# Nanobody variants against a bacterial nuclear transport factor 2 family protein

The target is a bacterial nuclear transport factor 2 family protein.

Target: MKLQNVFIGVLCLACFTTVQAQSDKEQVQAAILDYVEGIYEVQPERIKRSVHPQLMKKGFWRPQDQSAYKDETVMTFDQLVELAGKWNAKGWLPEDAPKEIEIYDVLDKTAVAKLTAYWGVDYFHLAKYDDKWMITNVLWQSLPAQEKVAQND

Starting nanobody, numbered sequentially along the chain: EVQLVESGGGLVQPGGSLTLSCAASGSIGIIPIMAWYRQAPGKKRELVAEIIMAGKINYMDSVKGRFTISRDNAKNSVYLQMNSLRAEDTAVYYCAAEALNSAFVEDLHWGQGTLVTVSS

In silico complex, binder last:
């Protein structure tokens, strides 16, 4: 009597639906894009989702054709949200306005990056809160006078 | 502070032409919008024409085809060429500019006005 033993090796490779999560670097870039495009495209909701409400933002502005920077200015989160709704509301910004992002470092909880935009250069600190990267600090300035001349191309 | 200085107003006969000019000076950052407004006696001030830095232009209906606004961004100046002038164009004309500074979009800045009189 031959007894046929059918062994069923069930490798249950469960159909895992892979959820593609953005990397930390991709999330940092997305937050900075929300910042600059939120202002360029008049979308203050993008500021609200990418910037921490306890934002520390300060900078140095230089009037057109002047060599001297004005005194340090400070902007709160609420002021930045308001700015994003007004700054380009009339559609005056050139289409070729720069949005150059350079990410210097991304750690588990903190990141450092640079944005070159129409208004000048922003240095960012970002932090990760419950798996979400948010801008916590902005230190910015108008472009240096020499760099403005070099960019006339 | 941005300061605006108008010139070019005067007395002209119906059907005549004038060119208004306005130059901005002072602590100038970006001037997204330059415009001309007018105020006739006993009337509210009204927008005549505006031009944004990217080149978009808006005119009030009654001046379309007769008035031309232009700007020279390098000189921070705005111009209004007024042709086929009519008696109802008689008003004080005001240059206006919306400026950006370091932290805020500013309200419109105003010139002192220049009188245009259209009369035979």
């Amino acid at each position: 009597m031959k007894l046929q033993n059918v062994f069923i090796g069930v490798l249950c490779l469960a159909c895992f639906t892979t959820v593609q999560a953005q990397s930390d670097k991709e999330q940092v870039q997305a937050a900075i894009l929300d910042y600059v495009e939120g202002i360029y495209e008049v979308q203050p909701e993008r500021i609200k989702r990418s910037v921490h409400p306890q934002l520390m933002k300060k900078g140095f502005w230089r009037p057109q054709d002047q060599s001297a920077y004005k005194d340090e200015t400070v902007m709160t989160f609420d002021q930045l949200v308001e700015l994003a709704g007004k700054w380009n509301a009339k559609g005056w910004l050139p289409e070729d306005a720069p949005k150059e992002i350079e990410i210097y470092d991304v750690l588990d909880k903190t990141a450092v990056a640079k944005l070159t935009a129409y208004w000048g250069v922003d240095y960012f600190h970002l932090a990760k809160y419950d798996d979400k990267w948010m801008i916590t600090n902005v230190l910015w300035q108008s472009l240096p006078a020499q760099e403005k001349v070099a960019q006339n191309d | 502070e941005v300061q605006l200085v108008e010139s070019g107003g005067g007395l002209v006969q119906p059907g005549g032409s004038l060119t208004l000019s306005c130059a901005a000076s002072g602590s100038i950052g970006i001037i997204p919008i330059m415009a001309w407004y007018r105020q006739a006696p006993g009337k509210k001030r009204e927008l005549v024409a505006e031009i944004i830095m990217a080149g978009k232009i808006n005119y009030m209906d009654s001046v379309k085809g007769r008035f031309t606004i232009s700007r020279d961004n390098a000189k921070n100046s705005v111009y209004l060429q007024m042709n086929s002038l009519r008696a109802e164009d008689t008003a004080v004309y005001y240059c206006a500019a919306e400026a950006l500074n370091s932290a805020f979009v500013e309200d419109l800045h105003w010139g002192q006005g220049t009188l245009v009189t259209v009369s035979s």

All structures and binding outcomes here are computed predictions, and none has been measured experimentally.

## G26E+A54G

In the starting design, the first template, binder Gly26 in CDR1 grazes target Gln66, and Ala54 in CDR2 grazes target Gly91 and Trp92. The candidate ranks lower and is dropped. It has no reliably predicted pose, so contacts cannot show which mutation is responsible.

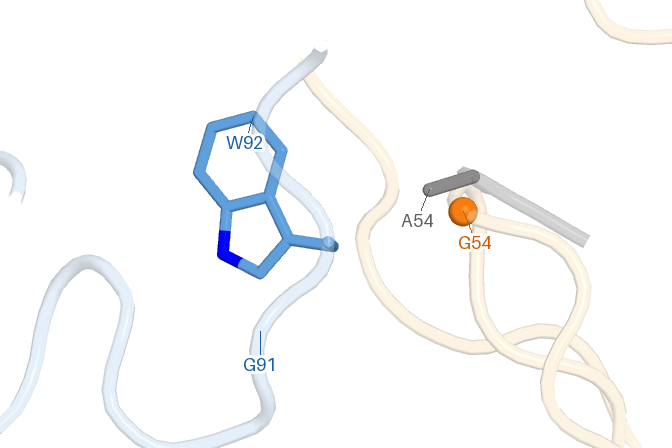
A54G beside target Gly91 and Trp92, with the old side chain in gray, the new in orange and target residues in blue. Only one of the repeated predictions is pictured each time, with dashes for its possible hydrogen bonds; a bond that most other predictions lack is treated as absent in the text.

## M53W+F104Q

Binder Met53 in CDR2 rests against target Trp92, while Phe104 in CDR3 has no consistent target partner. This pair ranks far lower, with no dependable pose. Tryptophan may crowd the site, or the lost phenyl ring may matter more than its contacts suggest.

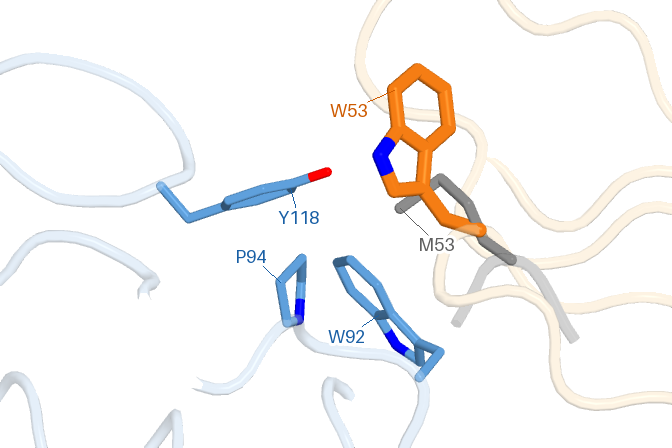
M53W with target Trp92, Pro94 and Tyr118.

## G29S+N101G

Binder Gly29 in CDR1 lightly touches target Trp61 and Gln64, and Asn101 in CDR3 lies against the same tryptophan. The result ranks lower and cannot be placed with confidence. One mutation removes a glycine and the other adds one, so either could disturb a loop's shape.

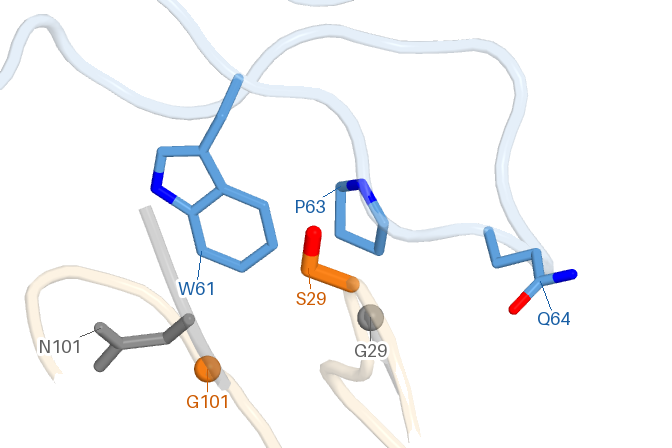
G29S+N101G near target Trp61, Pro63 and Gln64.

## S27R+F104P

Binder Ser27 in CDR1 brushes target Trp61, Pro63, Gln66 and Lys70, whereas binder Phe104 makes no lasting contact. The candidate ranks far lower, and its placement is uncertain. Arginine might be repelled by target Lys70, but this second large drop involving binder Phe104 also suggests that the phenylalanine is valuable.

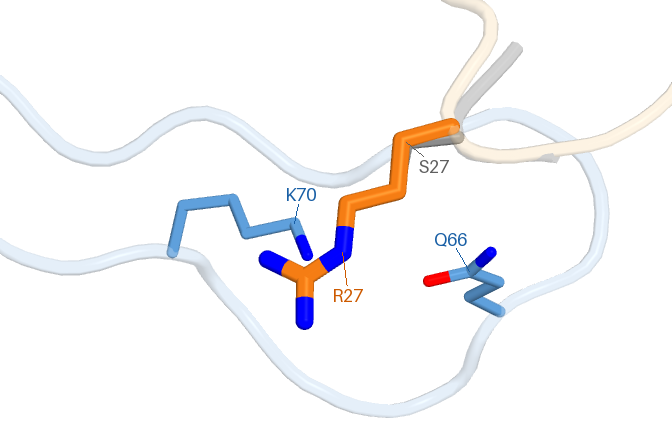
S27R laid onto the template's pose, near target Gln66 and Lys70.

## M53N+A103G

Binder Met53 leans on target Trp92, and Ala103 in CDR3 just reaches target Thr73, Met75 and Leu83. The ranking is essentially unchanged, and the template stays. Asn53 only skims target Trp92 and Tyr118, and Gly103 skims target Met75, Leu83 and Trp140. New contacts from binder Ile28 and Gly29 to target Gln64 may offset the lost packing.

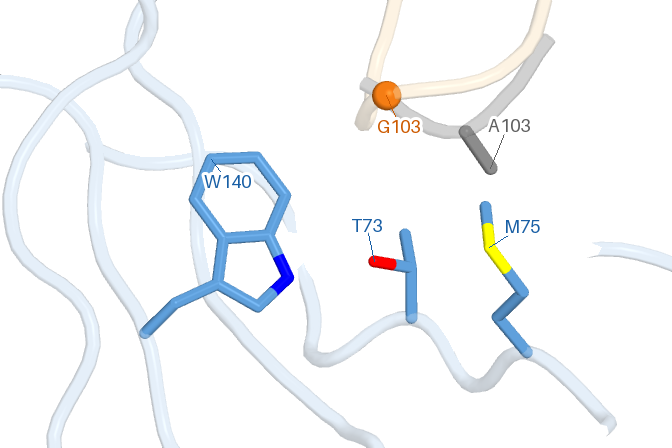
A103G with target Thr73, Met75 and Trp140.

## A54I

Binder Ala54 makes only glancing contact with Gly91 and Trp92 in a target loop. With isoleucine here, the candidate ranks higher and becomes the template. Ile54 packs against target Trp92 and Pro94, probably covering nonpolar surface that a methyl group cannot reach. Elsewhere, CDR1 gains contacts with target Gln64, while binder Val105 loses its packing against target Trp87.

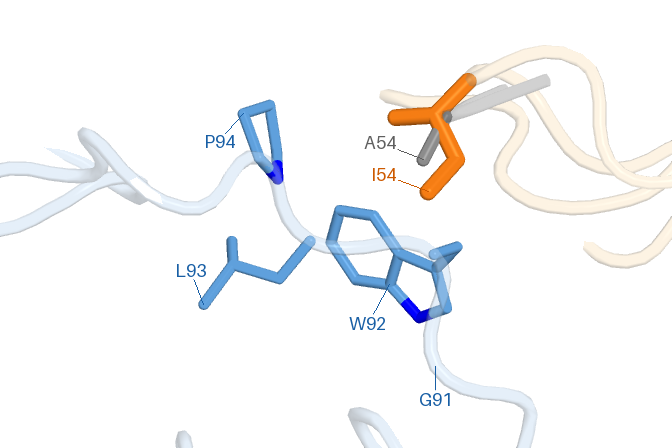
A54I beside target Gly91, Trp92, Leu93 and Pro94.

## L100D+N101L

In CDR3, binder Leu100 sits against target Trp87 and Trp92, and Asn101 against target Trp61. The double mutant ranks far lower and yields no trustworthy pose. Burying a charged aspartate beside two tryptophans is a plausible cost, though N101L may contribute.

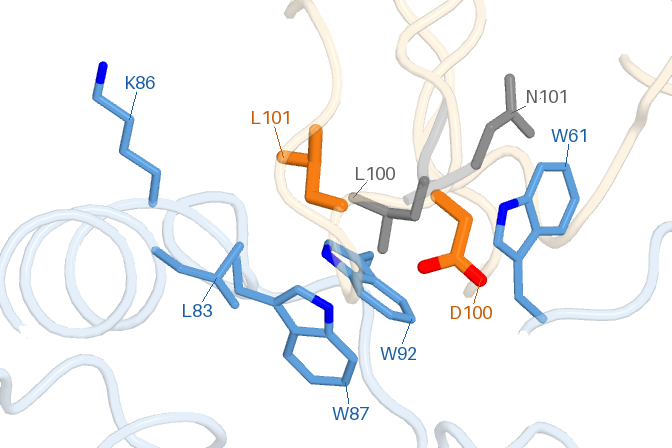
L100D+N101L laid onto the template's pose, with target Trp61, Trp87 and Trp92.

## S27Y+L100I

In the template, binder Ser27 contacts target Pro63 and hydrogen-bonds to target Lys70, while Leu100 meets target Trp87 and Trp92. The candidate ranks lower. Tyr27 lies against target Trp61, Pro63 and Lys70, and Ile100 keeps both tryptophan contacts. However, the hydrogen bond to Lys70 disappears, as do those from the CDR1 backbone to target Gln64, which may outweigh the added packing.

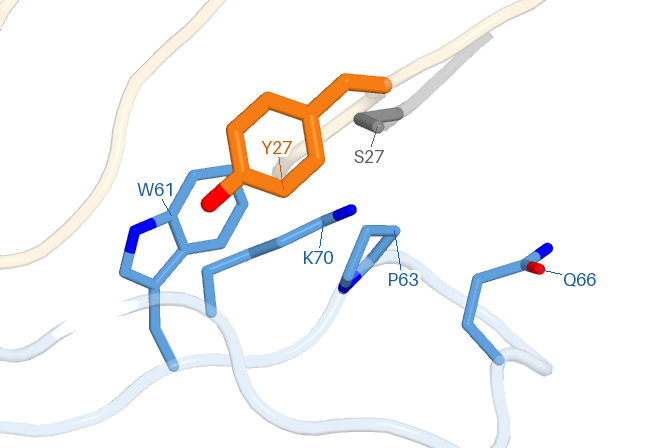
S27Y with target Trp61, Pro63, Gln66 and Lys70.

## I28M+A103I

Binder Ile28 packs against target Gln64 and shares a backbone hydrogen bond with it, and Ala103 grazes target Met75 and Leu83. Together the mutations rank lower. Met28 keeps the bond but not the packing, and Ile103 presses on target Met75 and Trp140. Binder Gly29 and Asn76 lose their hydrogen bonds to target Gln64, a possible cause of the drop.

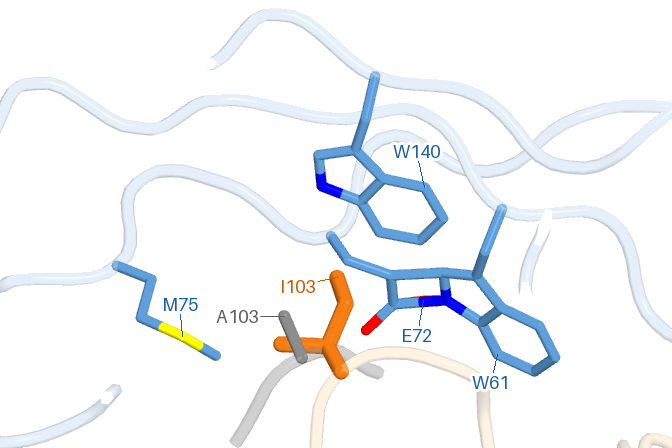
A103I among target Trp61, Glu72, Met75 and Trp140.

## I33V+I52T

Binder Ile33 in CDR1 rests on target Lys90, and Ile52 in CDR2 on target Trp92. This candidate ranks higher, and both mutations pass into the template. The smaller Val33 and Thr52 keep the same partners. Binder Glu98 gains a salt bridge to target Lys90 and Ile54 reaches target Leu93, although some CDR1 contacts are lost. Less bulk may let the target loop settle closer, but neither mutation can be credited alone.

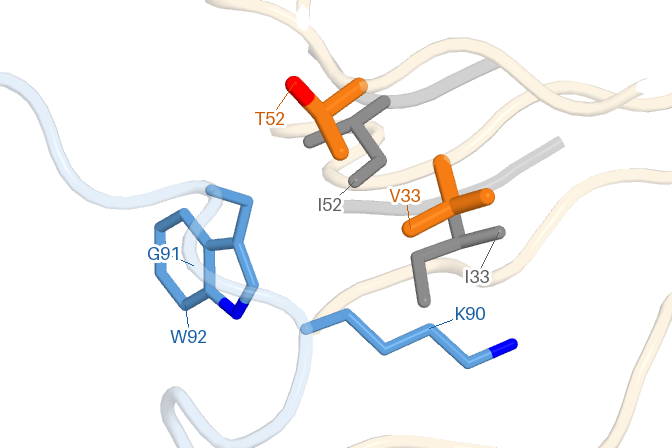
I33V+I52T beside target Lys90, Gly91 and Trp92.

## G29Q

Binder Gly29 now has only marginal contact with target Pro63 and Gln64. Glutamine at this position ranks lower. It packs against target Trp61 and makes a backbone hydrogen bond to target Gln64, so the contacts do not explain the result. CDR1 may prefer a backbone shape that glycine adopts more easily.

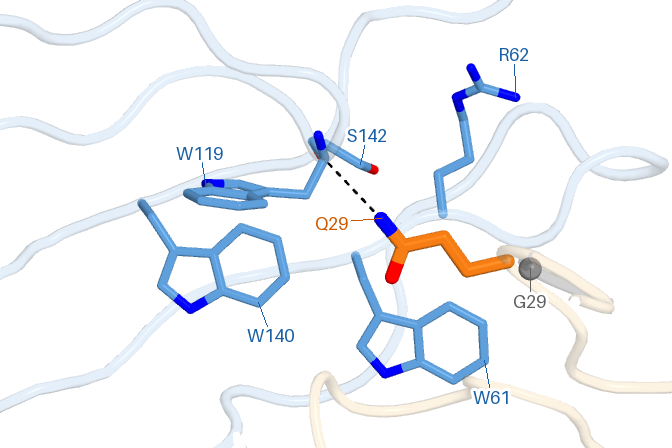
G29Q with the old binder laid onto the new pose, near target Trp61, Arg62, Trp119 and Trp140.

## E50Q+I54W

In CDR2, binder Glu50 forms a salt bridge with target Lys90, and Ile54 covers target Trp92, Leu93 and Pro94. The candidate ranks far lower, without a reliable pose. Glutamine lacks the charge for a salt bridge, and tryptophan may be too large for this loop; either could account for the fall.

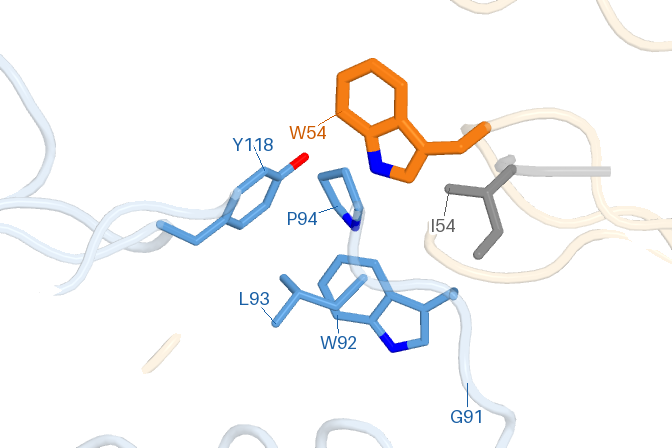
I54W with target Trp92, Leu93, Pro94 and Tyr118.

## S102G+E106I

In CDR3, binder Ser102 lies against target Trp61, and Glu106 has no regular target contact. The pair ranks higher, giving a new template. Gly102 merely brushes Trp61, while Ile106 packs against Trp87 in a target helix and binder Glu98 adds packing against target Lys90. The gain may come from the new hydrophobic contact, from a more flexible loop, or from both.

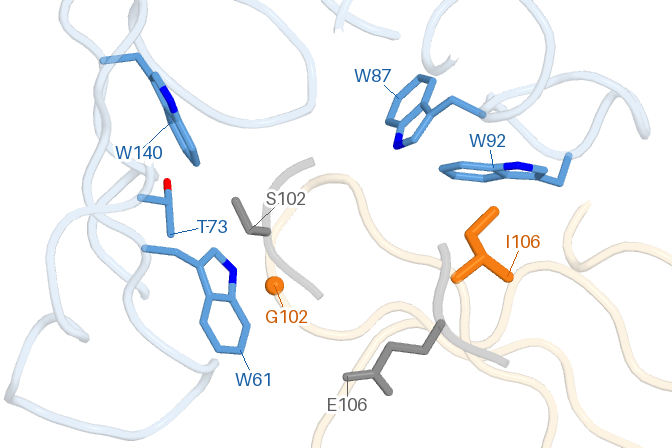
S102G+E106I with target Trp61, Trp87, Trp92 and Trp140.

## T52L+E98D

Binder Thr52 touches target Trp92, and Glu98 in CDR3 both packs against target Lys90 and pairs with its charge. This combination ranks far lower. Leu52 still meets Trp92 and Asp98 keeps the salt bridge, though not the packing. The pose shifts, with binder Ile54 losing target Leu93 and binder Phe104 losing target Trp87. A shorter acid or a bulkier residue 52 may pull the interface out of alignment.

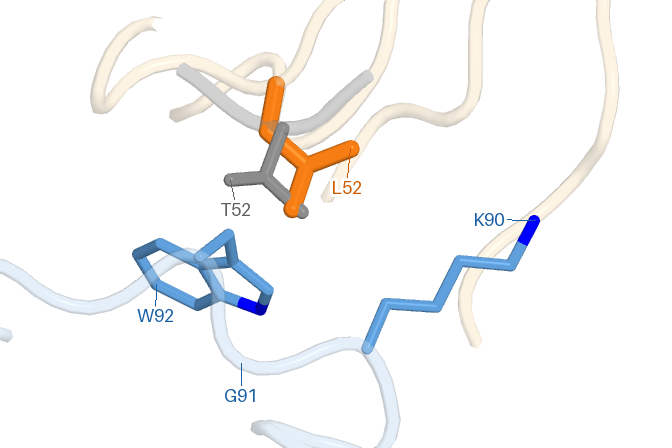
T52L beside target Lys90, Gly91 and Trp92.

## I54V

Binder Ile54 spans target Trp92, Leu93 and Pro94. Valine ranks about level with it, so the template keeps isoleucine. Val54 retains target Trp92 and Pro94, suggesting that these two contacts supply most of this position's benefit.

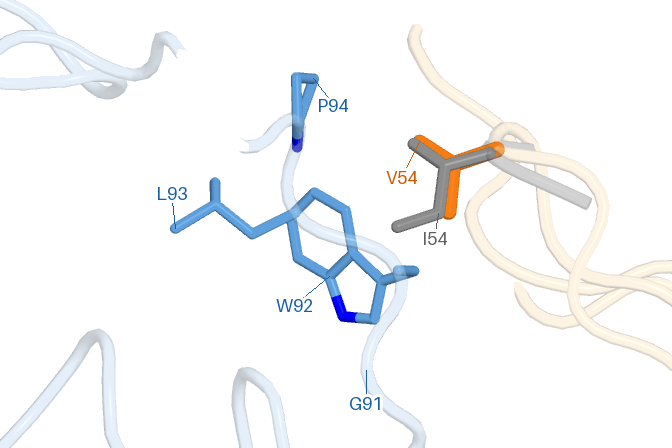
I54V with target Gly91, Trp92, Leu93 and Pro94.

## G29N+V33Y

Binder Gly29 has no persistent target contact in this template, and Val33 sits against target Lys90. The candidate ranks far lower. Asn29 meets target Trp61 and Tyr33 stays on Lys90, but the pose moves. Binder Glu50 loses its salt bridge, Ile30 loses target Tyr118 and Met53 loses target Pro94. Tyrosine may crowd the lysine, and replacing Gly29 may add to the cost.

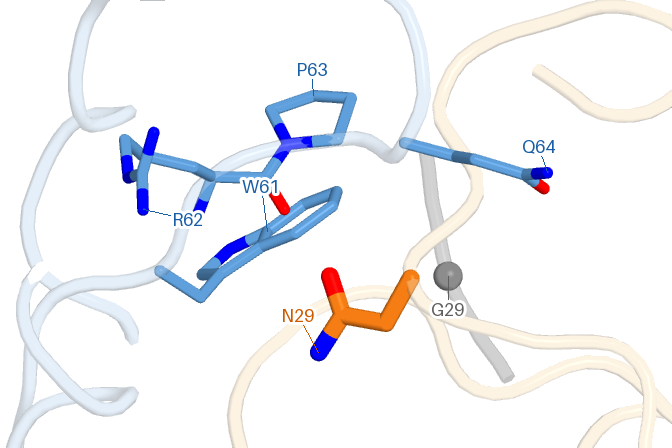
G29N with the old binder laid onto the new pose, near target Trp61, Arg62, Pro63 and Gln64.

## I33V+I52T+A54I+S102G+E106I

The best design overall carries these five mutations. It ranks far higher than the start, and its interface is predicted with confidence.

Final sequence: EVQLVESGGGLVQPGGSLTLSCAASGSIGIIPVMAWYRQAPGKKRELVAEITMIGKINYMDSVKGRFTISRDNAKNSVYLQMNSLRAEDTAVYYCAAEALNGAFVIDLHWGQGTLVTVSS

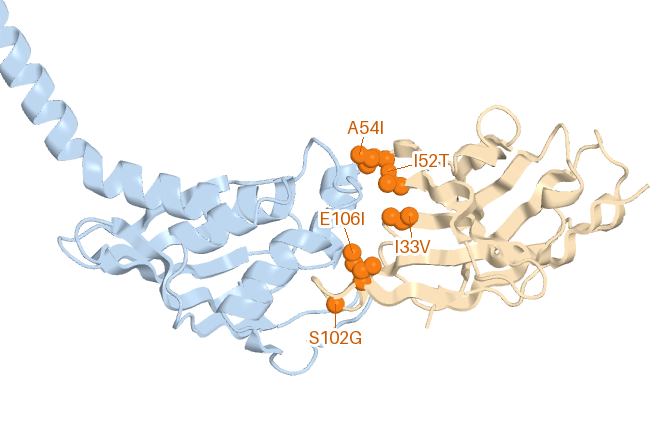
The final complex, with the target in pale blue, the binder in pale orange and side chains that differ from the start as orange spheres.

The predictions favor a close fit around the target loop from Lys90 to Pro94. Binder Glu50 and Glu98 pair with the lysine's charge, with a compact Val33 alongside. Binder Pro32, Thr52, Met53 and Ile54 surround target Trp92, and position 54 suits a branched hydrophobic residue, either isoleucine or valine. Nearby, binder Ile30 covers target Tyr118.

A second patch favors nonpolar side chains in CDR3. Binder Phe104 sits among target Met75, Leu83, Trp87, Trp119 and Trp140, and binder Ile106 also meets Trp87. Binder Ala103 contacts target Trp140 and makes a backbone hydrogen bond to target Trp87.

The predictions also favor keeping glycine at binder position 29. On the weaker evidence of paired mutations, they disfavor replacing Phe104, neutralizing Glu50, shortening Glu98, placing an acid at position 100, enlarging Thr52, or putting large aromatic residues at positions 33, 53 or 54.